The target was a bacterial ribosome-associated protein of the HPF/RaiA family.

Target sequence: MQLQINTDSSLKVHDSESEQLRRIIDGALGRFEDRITRVELYLSDENALRGGQDDKRCLLEARLEGHDPIAASHLGATVILAVEGAADKMARAIESDIGRRRDLERKPRESR

Starting minibinder: MKFKSLSEVGDYIFEKMKKYGLLSEEYLNETDEKKLGRIIREITESAFPKLLKKDEVVRKYVEEEKDEEKLSRVLMYAEFRFDRYVKELQ

Predicted complex (target, then binder):
């Protein structure tokens, strides 16, 4: 599973932070490694103009074999929290997509 | 027009903002990277309502897309495209 980390001009991520972010993504999405070909991670600092908080924003786009990419995003108080939140949302979105494609009947979802 | 991905929609939005001249030029004189990032985001967010008035494809996409989180992600991607464009000018 390939991971590309992108930042805009509002935020810099050092090499040690990049390694930590990679571990977070691997931990959250590693079980889908056979379905994911590439993950693009985008980070920015969504600062005080929107409410006076120093918020970090993470956007993930996962490229999957055989269907359209999936995206997820999260606002967190730190880079780590933003990435963890986005990765969790991504994992749930991928599982939901897998369940829709399979004959997985037992789990009631809002969709019924 | 159907878009297959976030990046496809975001690219379209940024290119149209540029085509219609909706991106103010405040960024040209800013050398502080953190200030530049904020300015780029503000320009992009200000341009988006104007784009909706000028471009039917984007307007229809927003009307059909009822998920505000998805629209927020699309706009964030457009902001990244603009940031990259600005960096390539330097």
């Amino acid at each position: 599973m390939q991971l590309q980390i992108n930042t805009d001009s509002s935020l810099k991520v050092h090499d040690s932070e990049s390694e930590q972010l990679r571990r977070i993504i691997d931990g959250a999405l590693g079980r889908f490694e056979d379905r994911i070909t590439r993950v693009e991670l985008y980070l920015s600092d969504e600062n005080a103009l929107r409410g006076g908080q120093d918020d970090k924003r993470c956007l993930l786009e996962a490229r999957l074999e055989g269907h359209d990419p999936i995206a997820a995003s999260h606002l967190g108080a730190t880079v780590i929290l933003a990435v963890e939140g986005a990765a969790d949302k991504m994992a749930r979105a991928i599982e939901s997509d897998i369940g829709r494609r399979r004959d997985l009947e037992r789990k009631p979802r809002e969709s019924r | 027009m159907k878009f297959k991905s976030l990046s496809e929609v975001g690219d379209y939005i940024f290119e149209k903002m540029k085509k219609y001249g909706l991106l103010s030029e405040e960024y040209l004189n800013e050398t502080d990277e953190k200030k530049l990032g904020r300015i780029i985001r503000e320009i992009t967010e200000s341009a988006f309502p104007k784009l909706l008035k000028k471009d039917e494809v984007v307007r229809k996409y927003v009307e059909e897309e009822k998920d505000e989180e998805k629209l927020s992600r699309v706009l964030m991607y457009a902001e990244f495209r603009f940031d990259r464009y600005v960096k390539e000018l330097q």

Every structure and binding effect described here came from prediction, and none was measured.

The first step combined Glu33Ser, Glu69Val and Arg73Gln, and performed about as well as the starting design in silico. Binder position 33 gave up a salt bridge with target Lys12, while position 69 only grazed the target either way. The binder's Arg73 had rested on target Leu59, Ala71, Ala72 and Ser73. The shorter glutamine lost both alanines but made a hydrogen bond to the serine. Gains and losses may have balanced, and the starting design remained the baseline.

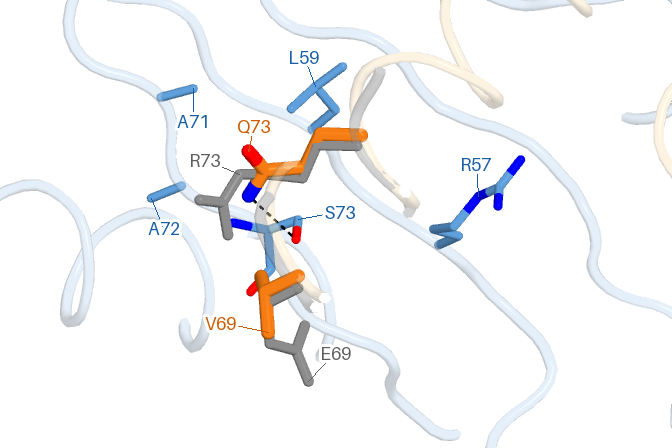
Arg73Gln and Glu69Val are shown with target Leu59, Ala71, Ala72 and Ser73, with old side chains in gray, new ones in orange and target residues in blue. Throughout, dashed lines are the polar contacts of just the one model drawn; the text counts only contacts that most of the models share.

Next came Gly37Ser with Glu42Arg, a pair predicted to be severely damaging. The new serine sat more closely against target Ser9 and Ser10, and binder Arg41 gained a salt bridge with target Asp8. Binder position 42 had no lasting contact with either charge. These contacts did not explain the decline, and the pair was dropped.

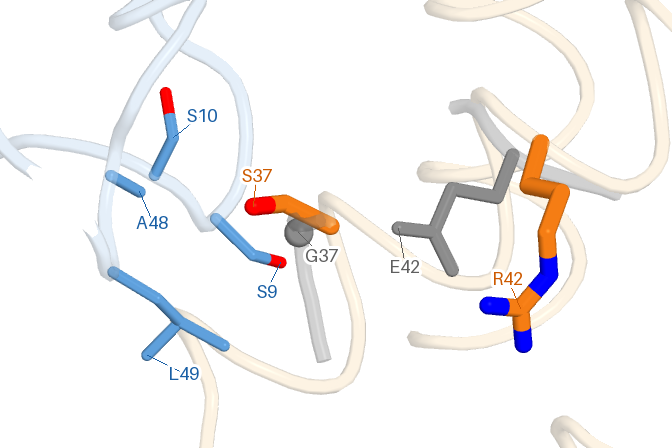
Gly37Ser and Glu42Arg are shown with target Ser9, Ser10, Ala48 and Leu49.

Glu42Leu with Ser72Asn underperformed heavily in silico, and the binder could no longer be placed reliably. Its Ser72 had made a hydrogen bond to target Arg57, which a bulkier amide might not reproduce. Its Glu42 had no stable partner on the target, but leucine there could have affected the binder's own fold. Neither mutation was kept.

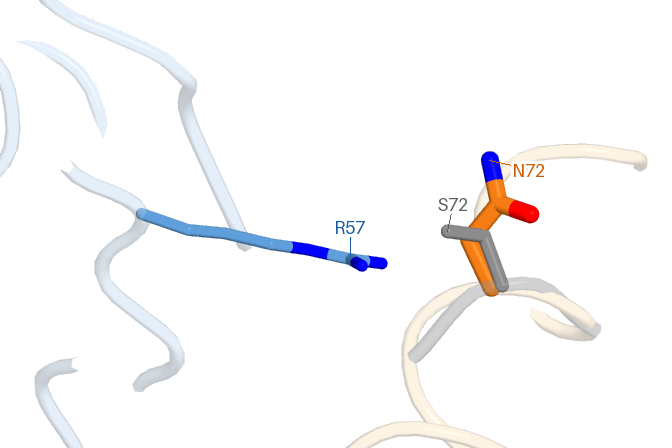
Ser72Asn is overlaid on the earlier design's pose beside target Arg57.

Arg38His and Ser72Glu together underperformed the baseline in silico and were set aside. Binder Arg38 had only brushed target Asn47 and Leu49, whereas histidine lay against Asp45, Asn47 and Ala48 and hydrogen-bonded to the Asp45 backbone. Glutamate might seem a natural partner for target Arg57, yet it hardly reached it, and the serine's hydrogen bond was gone. Binder Leu6 and Ser7 also lost backbone hydrogen bonds to target Glu61. The losses may have outweighed the histidine's gains.

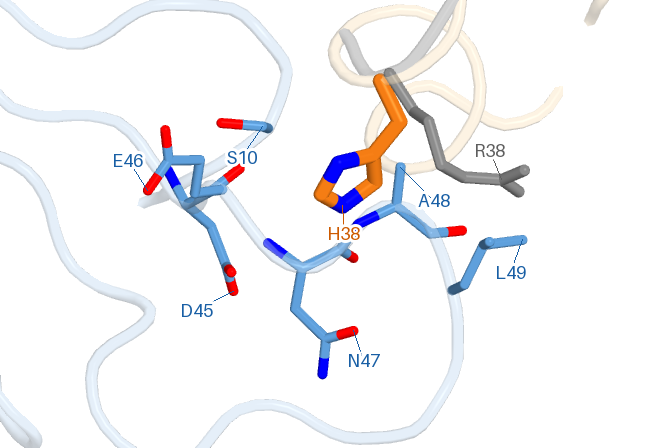
Arg38His is shown with target Asp45, Asn47, Ala48 and Leu49.

The step that introduced Arg41His, Glu45Trp and Phe80Asn was predicted to be highly damaging, leaving no dependable model of the complex. Binder Arg41 had leaned on target Glu46, and binder Glu45 had formed a salt bridge with target Arg50. The Phe80 ring had covered target Thr7, Asp8, Tyr42, Leu43 and Ser44, a broad patch that a small, polar asparagine would struggle to fill. Any of the three mutations could have contributed, and all were discarded.

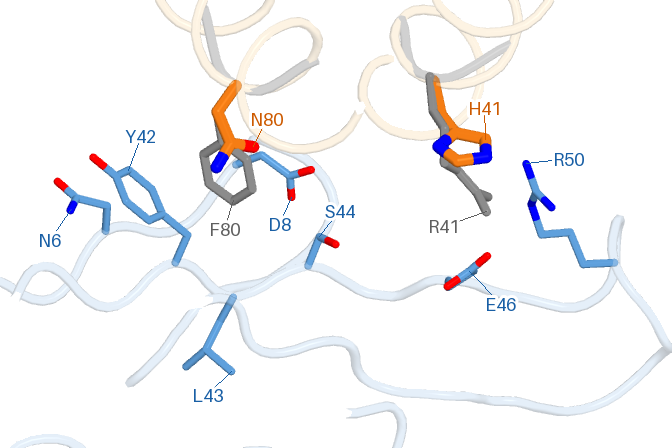
Phe80Asn and Arg41His are overlaid on the earlier pose, with target Asp8, Tyr42, Leu43, Ser44, Glu46 and Arg50.

Tyr27Trp, tried alone, underperformed by a wide margin in silico. Neither ring at this binder loop position held a contact with the target. Yet binder Leu6 lost its hold on target Leu59, Glu61 and Ala71, while binder Tyr77 picked up a hydrogen bond to Glu61. The larger ring may have shifted the binder from within, so tyrosine stayed.

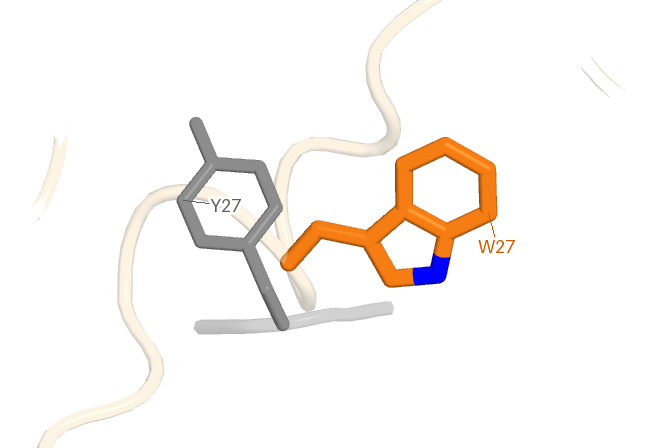
Tyr27Trp is shown with no target residue near enough to draw.

Arg41Gly, another single mutation, was predicted to be very damaging, and no convincing bound arrangement emerged. The arginine, on the binder's second helix, had lain against target Glu46, though also near the like-charged Arg50. Glycine removed that side chain and tends to loosen helices. Either effect could account for the result, and the baseline stood.

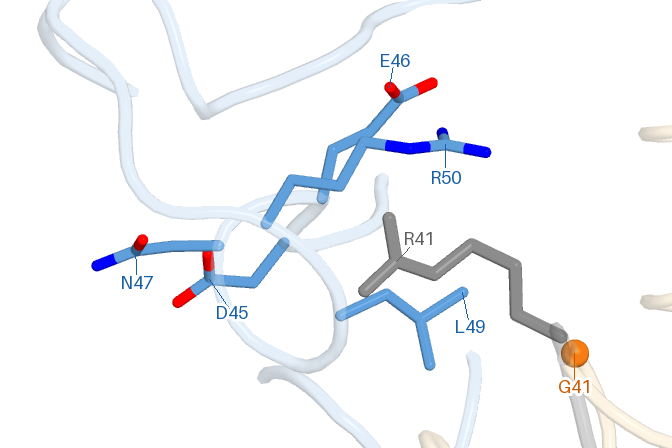
Arg41Gly is shown with target Glu46, Leu49 and Arg50.

With Glu42Asp and Phe80His, the design fell far below the baseline in silico and its placement became uncertain. Histidine kept a ring at binder position 80, but a smaller, more polar one, perhaps ill suited to the patch around target Tyr42 and Leu43. Binder Glu42 had no contact to lose, although aspartate is a poorer helix former. Both were rejected.

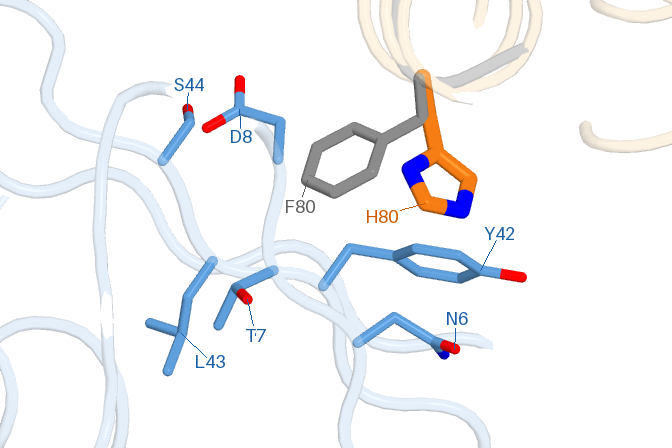
Phe80His is overlaid on the earlier pose, with target Thr7, Asp8, Tyr42, Leu43 and Ser44.

Glu45Tyr, Phe80Glu and Asp83Ala were jointly predicted to be deeply damaging, with no trustworthy pose. They removed the charge that had paired with target Arg50 and put an acid where the binder's ring had met target Asp8 and Tyr42. Alanine relieved a like-charge pairing with Asp8, but could not replace the hydrogen bonds from binder Asp83 to the side chain and backbone of target Ser9. None was carried forward.

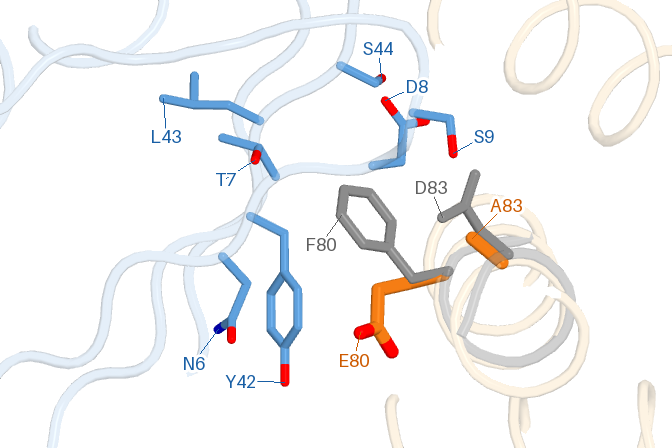
Phe80Glu and Asp83Ala are overlaid on the earlier pose, with target Asp8, Ser9, Tyr42 and Leu43.

The next step brought Gly37Ala, Arg73Met and Tyr77Phe, and it outperformed the baseline in silico. Alanine settled against target Ser9 and Ser10, which glycine had only skimmed. Methionine covered the same target residues as arginine, Leu59, Ala71, Ala72 and Ser73, with an uncharged chain that plausibly suited this largely nonpolar strand surface. Without its hydroxyl, the ring at binder position 77 extended its contacts from target Tyr42 to Leu59 and Glu61.

Some packing was lost elsewhere, including binder Leu6 on target Leu59 and binder Arg41 on target Glu46. The credit could not be divided among the three mutations, and all entered the new baseline.

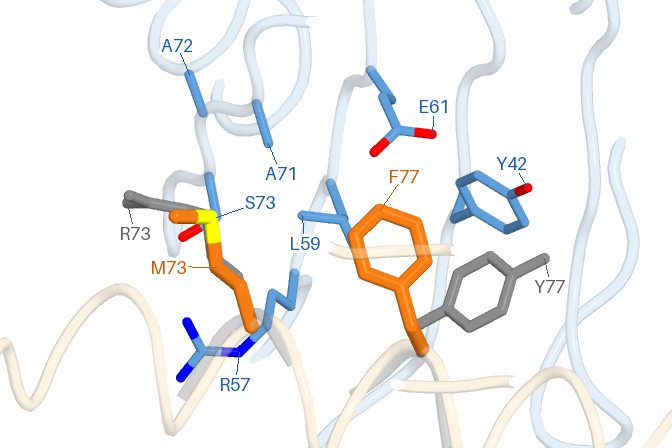
Arg73Met and Tyr77Phe are shown with target Tyr42, Leu59, Glu61, Ala71, Ala72 and Ser73.

Glu69Leu was predicted to be damaging and was not retained. The binder's glutamate had been at the edge of contact with target Ser73 and Lys89, and leucine only grazed Ser73. A weak attraction to the lysine may have been lost. However, valine here had been tolerated in the first step's combination, so the case for an acid was limited.

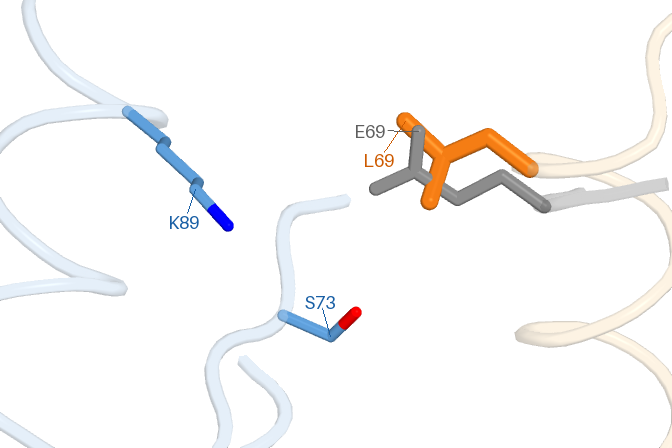
Glu69Leu is shown with target Ser73 and Lys89.

Ser7Thr, Glu69Ile and Lys87Leu underperformed sharply in silico, and the complex could not be modelled with confidence. Ser7, on the binder's first helix, had held target Glu61 through both backbone and side chain, and threonine's extra methyl may have disturbed that geometry. Binder Lys87 had rested on target Ser9, while position 69 again lost its acid. The cause remained unresolved, and the baseline was unchanged.

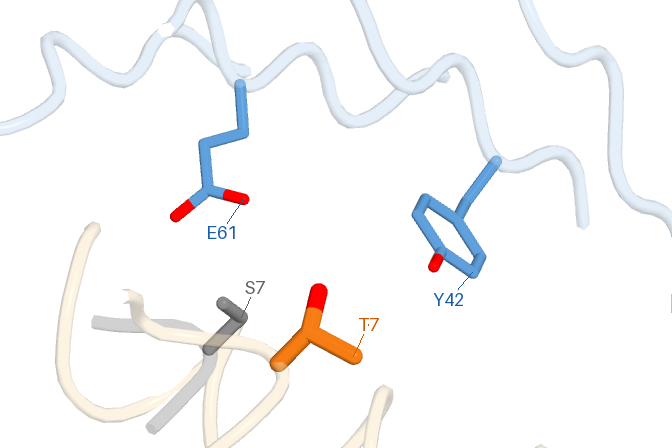
Ser7Thr is shown with target Tyr42 and Glu61.

Glu33Gly with Arg41Lys was predicted to be advantageous, and both joined the baseline. Binder Arg41 had by now only faint contact with target Glu46, whereas lysine lay against it and formed a salt bridge. Glycine surrendered the salt bridge to target Lys12 and the packing on Ser9. Nearby, binder Lys34 moved from target Ala48 to Ser10, and binder Ala37 and Arg38 lost contacts with target Ser9 and Leu49, respectively. The new charge pair was a plausible source of the gain, though lysine was never tested alone.

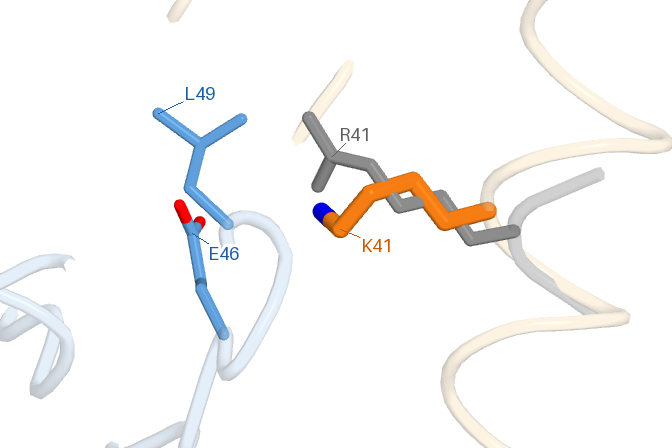
Arg41Lys is shown with target Glu46 and Leu49.

The combination of Ala37Thr, Met73Lys and Phe80Tyr underperformed drastically in silico, yielding no credible pose. Threonine added bulk where the binder's alanine had met target Ser10. Lysine put a charged tip where methionine had covered target Leu59 and Ala71, and tyrosine added a hydroxyl to the ring lying on target Asp8, Tyr42, Leu43 and Leu59. Crowding or buried polar groups could have been responsible, and all three were dropped.

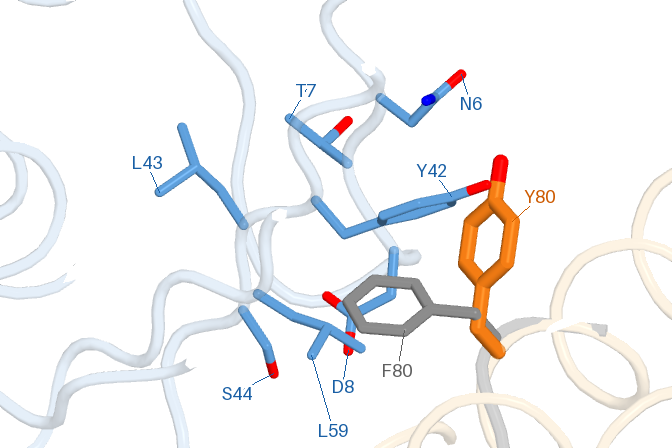
Phe80Tyr is overlaid on the earlier pose, with target Asp8, Tyr42, Leu43 and Leu59.

Glu79Tyr outperformed the baseline in silico and was carried forward. The glutamate, on the binder's fourth helix, had made no persistent contact. Tyrosine both lay against target Asp8 and hydrogen-bonded to it, which suggested that a neutral donor suited this acidic loop residue better than another acid. Binder Lys34, Ala37 and Arg38 also regained their contacts with target Ala48, Ser9 and Leu49, respectively, although binder Asp83 lost its packing on Ser9. Here the gain could be assigned to a single mutation.

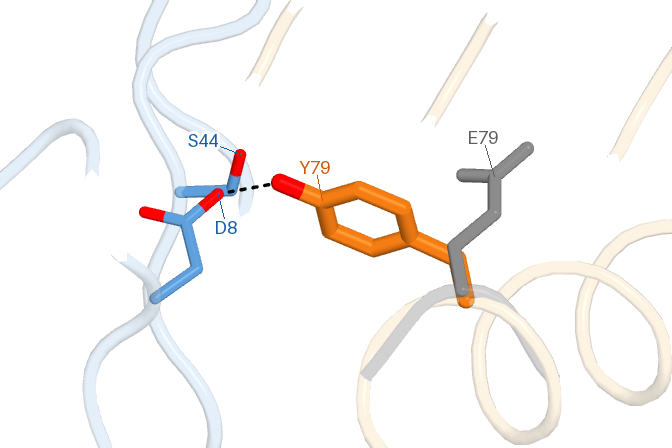
Glu79Tyr is shown with target Asp8 and Ser44.

For Lys34Arg with Met73Lys, the prediction was severe damage and an unresolved binding position. Binder Lys34 had touched target Ser10 and Ala48, where arginine's broader head might fit poorly. Lysine at binder position 73 had now appeared in two steeply declining variants. Charge alone was an incomplete explanation, because the starting arginine had packed on that same target surface. The baseline was kept.

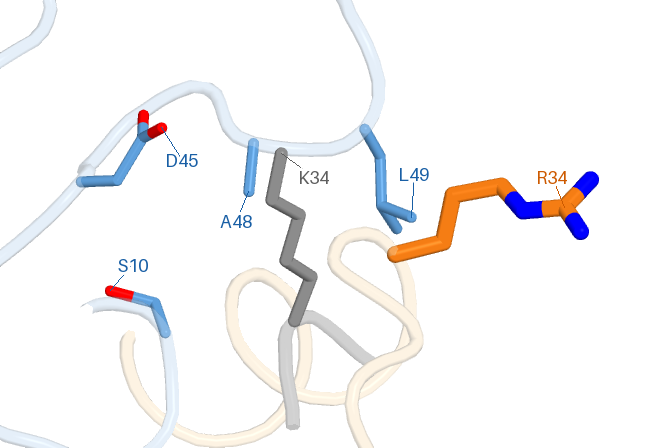
Lys34Arg is overlaid on the earlier pose, with target Ser10, Asp45, Ala48 and Leu49.

Met76Leu, Tyr79Phe and Phe80Pro underperformed greatly in silico, without a reliable bound structure, and were discarded. Binder Met76 had stretched across target Arg57, Leu59 and Ser73, a span that branched leucine might not match. Phenylalanine at 79 lacked the hydroxyl for bonding to target Asp8. Proline at 80 removed a widely contacting ring and probably distorted the helix, making it a likely but unproven culprit.

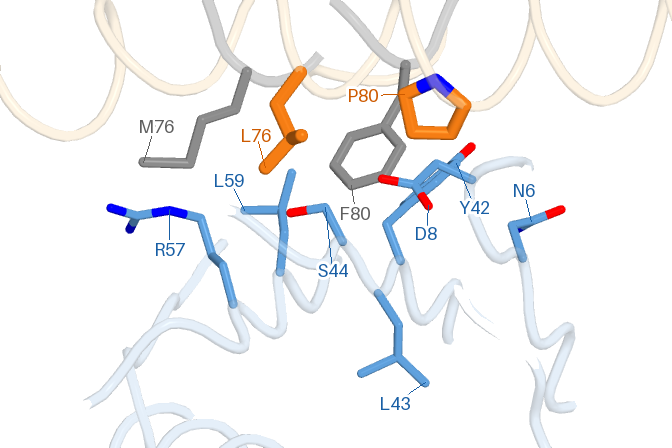
Phe80Pro and Met76Leu are shown with target Asp8, Tyr42, Leu43, Arg57 and Leu59.

Lys4Arg was predicted to be tolerated, with no clear benefit, so lysine stayed. Both side chains at this binder loop position only brushed target Asp68 and Pro69, consistent with a peripheral site where one positive residue served as well as another.

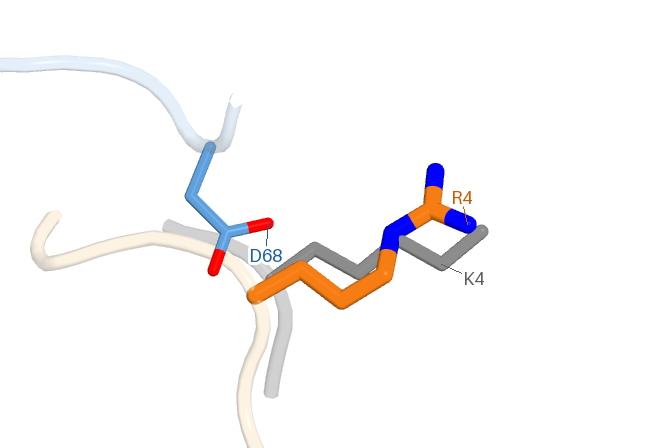
Lys4Arg is shown beside target Asp68.

Lys53Glu proved essentially neutral in silico and was not adopted. Neither residue on the binder's second helix engaged the target, which probably explained why reversing the charge mattered so little. The one contact lost was between binder Ala37 and target Ser9.

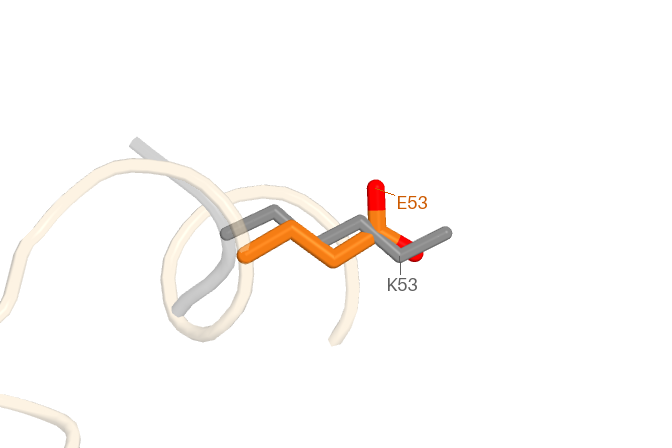
Lys53Glu is shown with no target residue close enough to draw.

The best design overall carried Glu33Gly, Gly37Ala, Arg41Lys, Arg73Met, Tyr77Phe and Glu79Tyr. It far outperformed the starting design in silico, and its interface was predicted with confidence.

Final sequence: MKFKSLSEVGDYIFEKMKKYGLLSEEYLNETDGKKLARIIKEITESAFPKLLKKDEVVRKYVEEEKDEEKLSMVLMFAYFRFDRYVKELQ

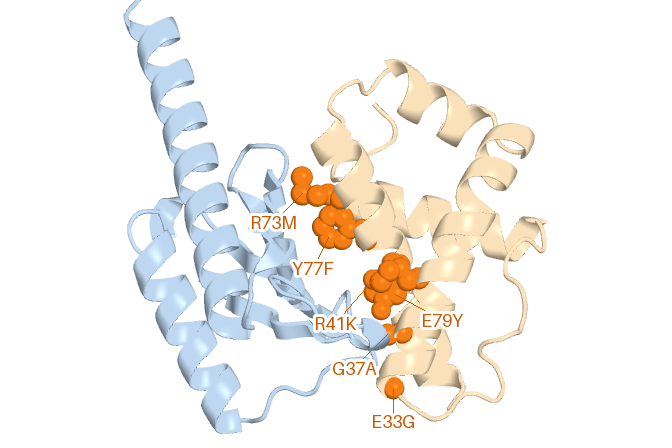
The whole final complex is shown with the target in pale blue, the binder in pale orange and the side chains that differ from the start as orange spheres.

For this target, the predictions favored nonpolar side chains along the binder's fourth helix. Met73, Met76, Phe77 and Phe80 converged on target Leu59 and between them covered its strand neighbors, including Tyr42, Leu43, Ala71 and Ser73. Beside that core, the models favored hydrogen bonding: binder Tyr79 to target Asp8, binder Asp83 to target Ser9, binder Lys87 to the backbone of target Thr7, and binder Ser7 to target Glu61.

On the second helix, the preferred design had a small alanine at 37 against target Ser9 and Ser10, flanked by the long side chains of Lys34 and Arg38, which reached target Ala48 and Leu49. Lysine at binder position 41 was also favored, although its salt bridge to target Glu46 was not among the final model's main contacts. The salt bridge to target Lys12 appeared dispensable.

The predictions argued most directly against glycine at binder position 41, tryptophan at 27 and leucine at 69, each tested alone. They also disfavored every variant that replaced binder Phe80, Glu42 or Ser72 or put lysine at 73, though those mutations always came with others. What the models favored overall was a nonpolar core over target Leu59 and Tyr42, edged with well-placed polar partners for Asp8, Ser9 and Glu61.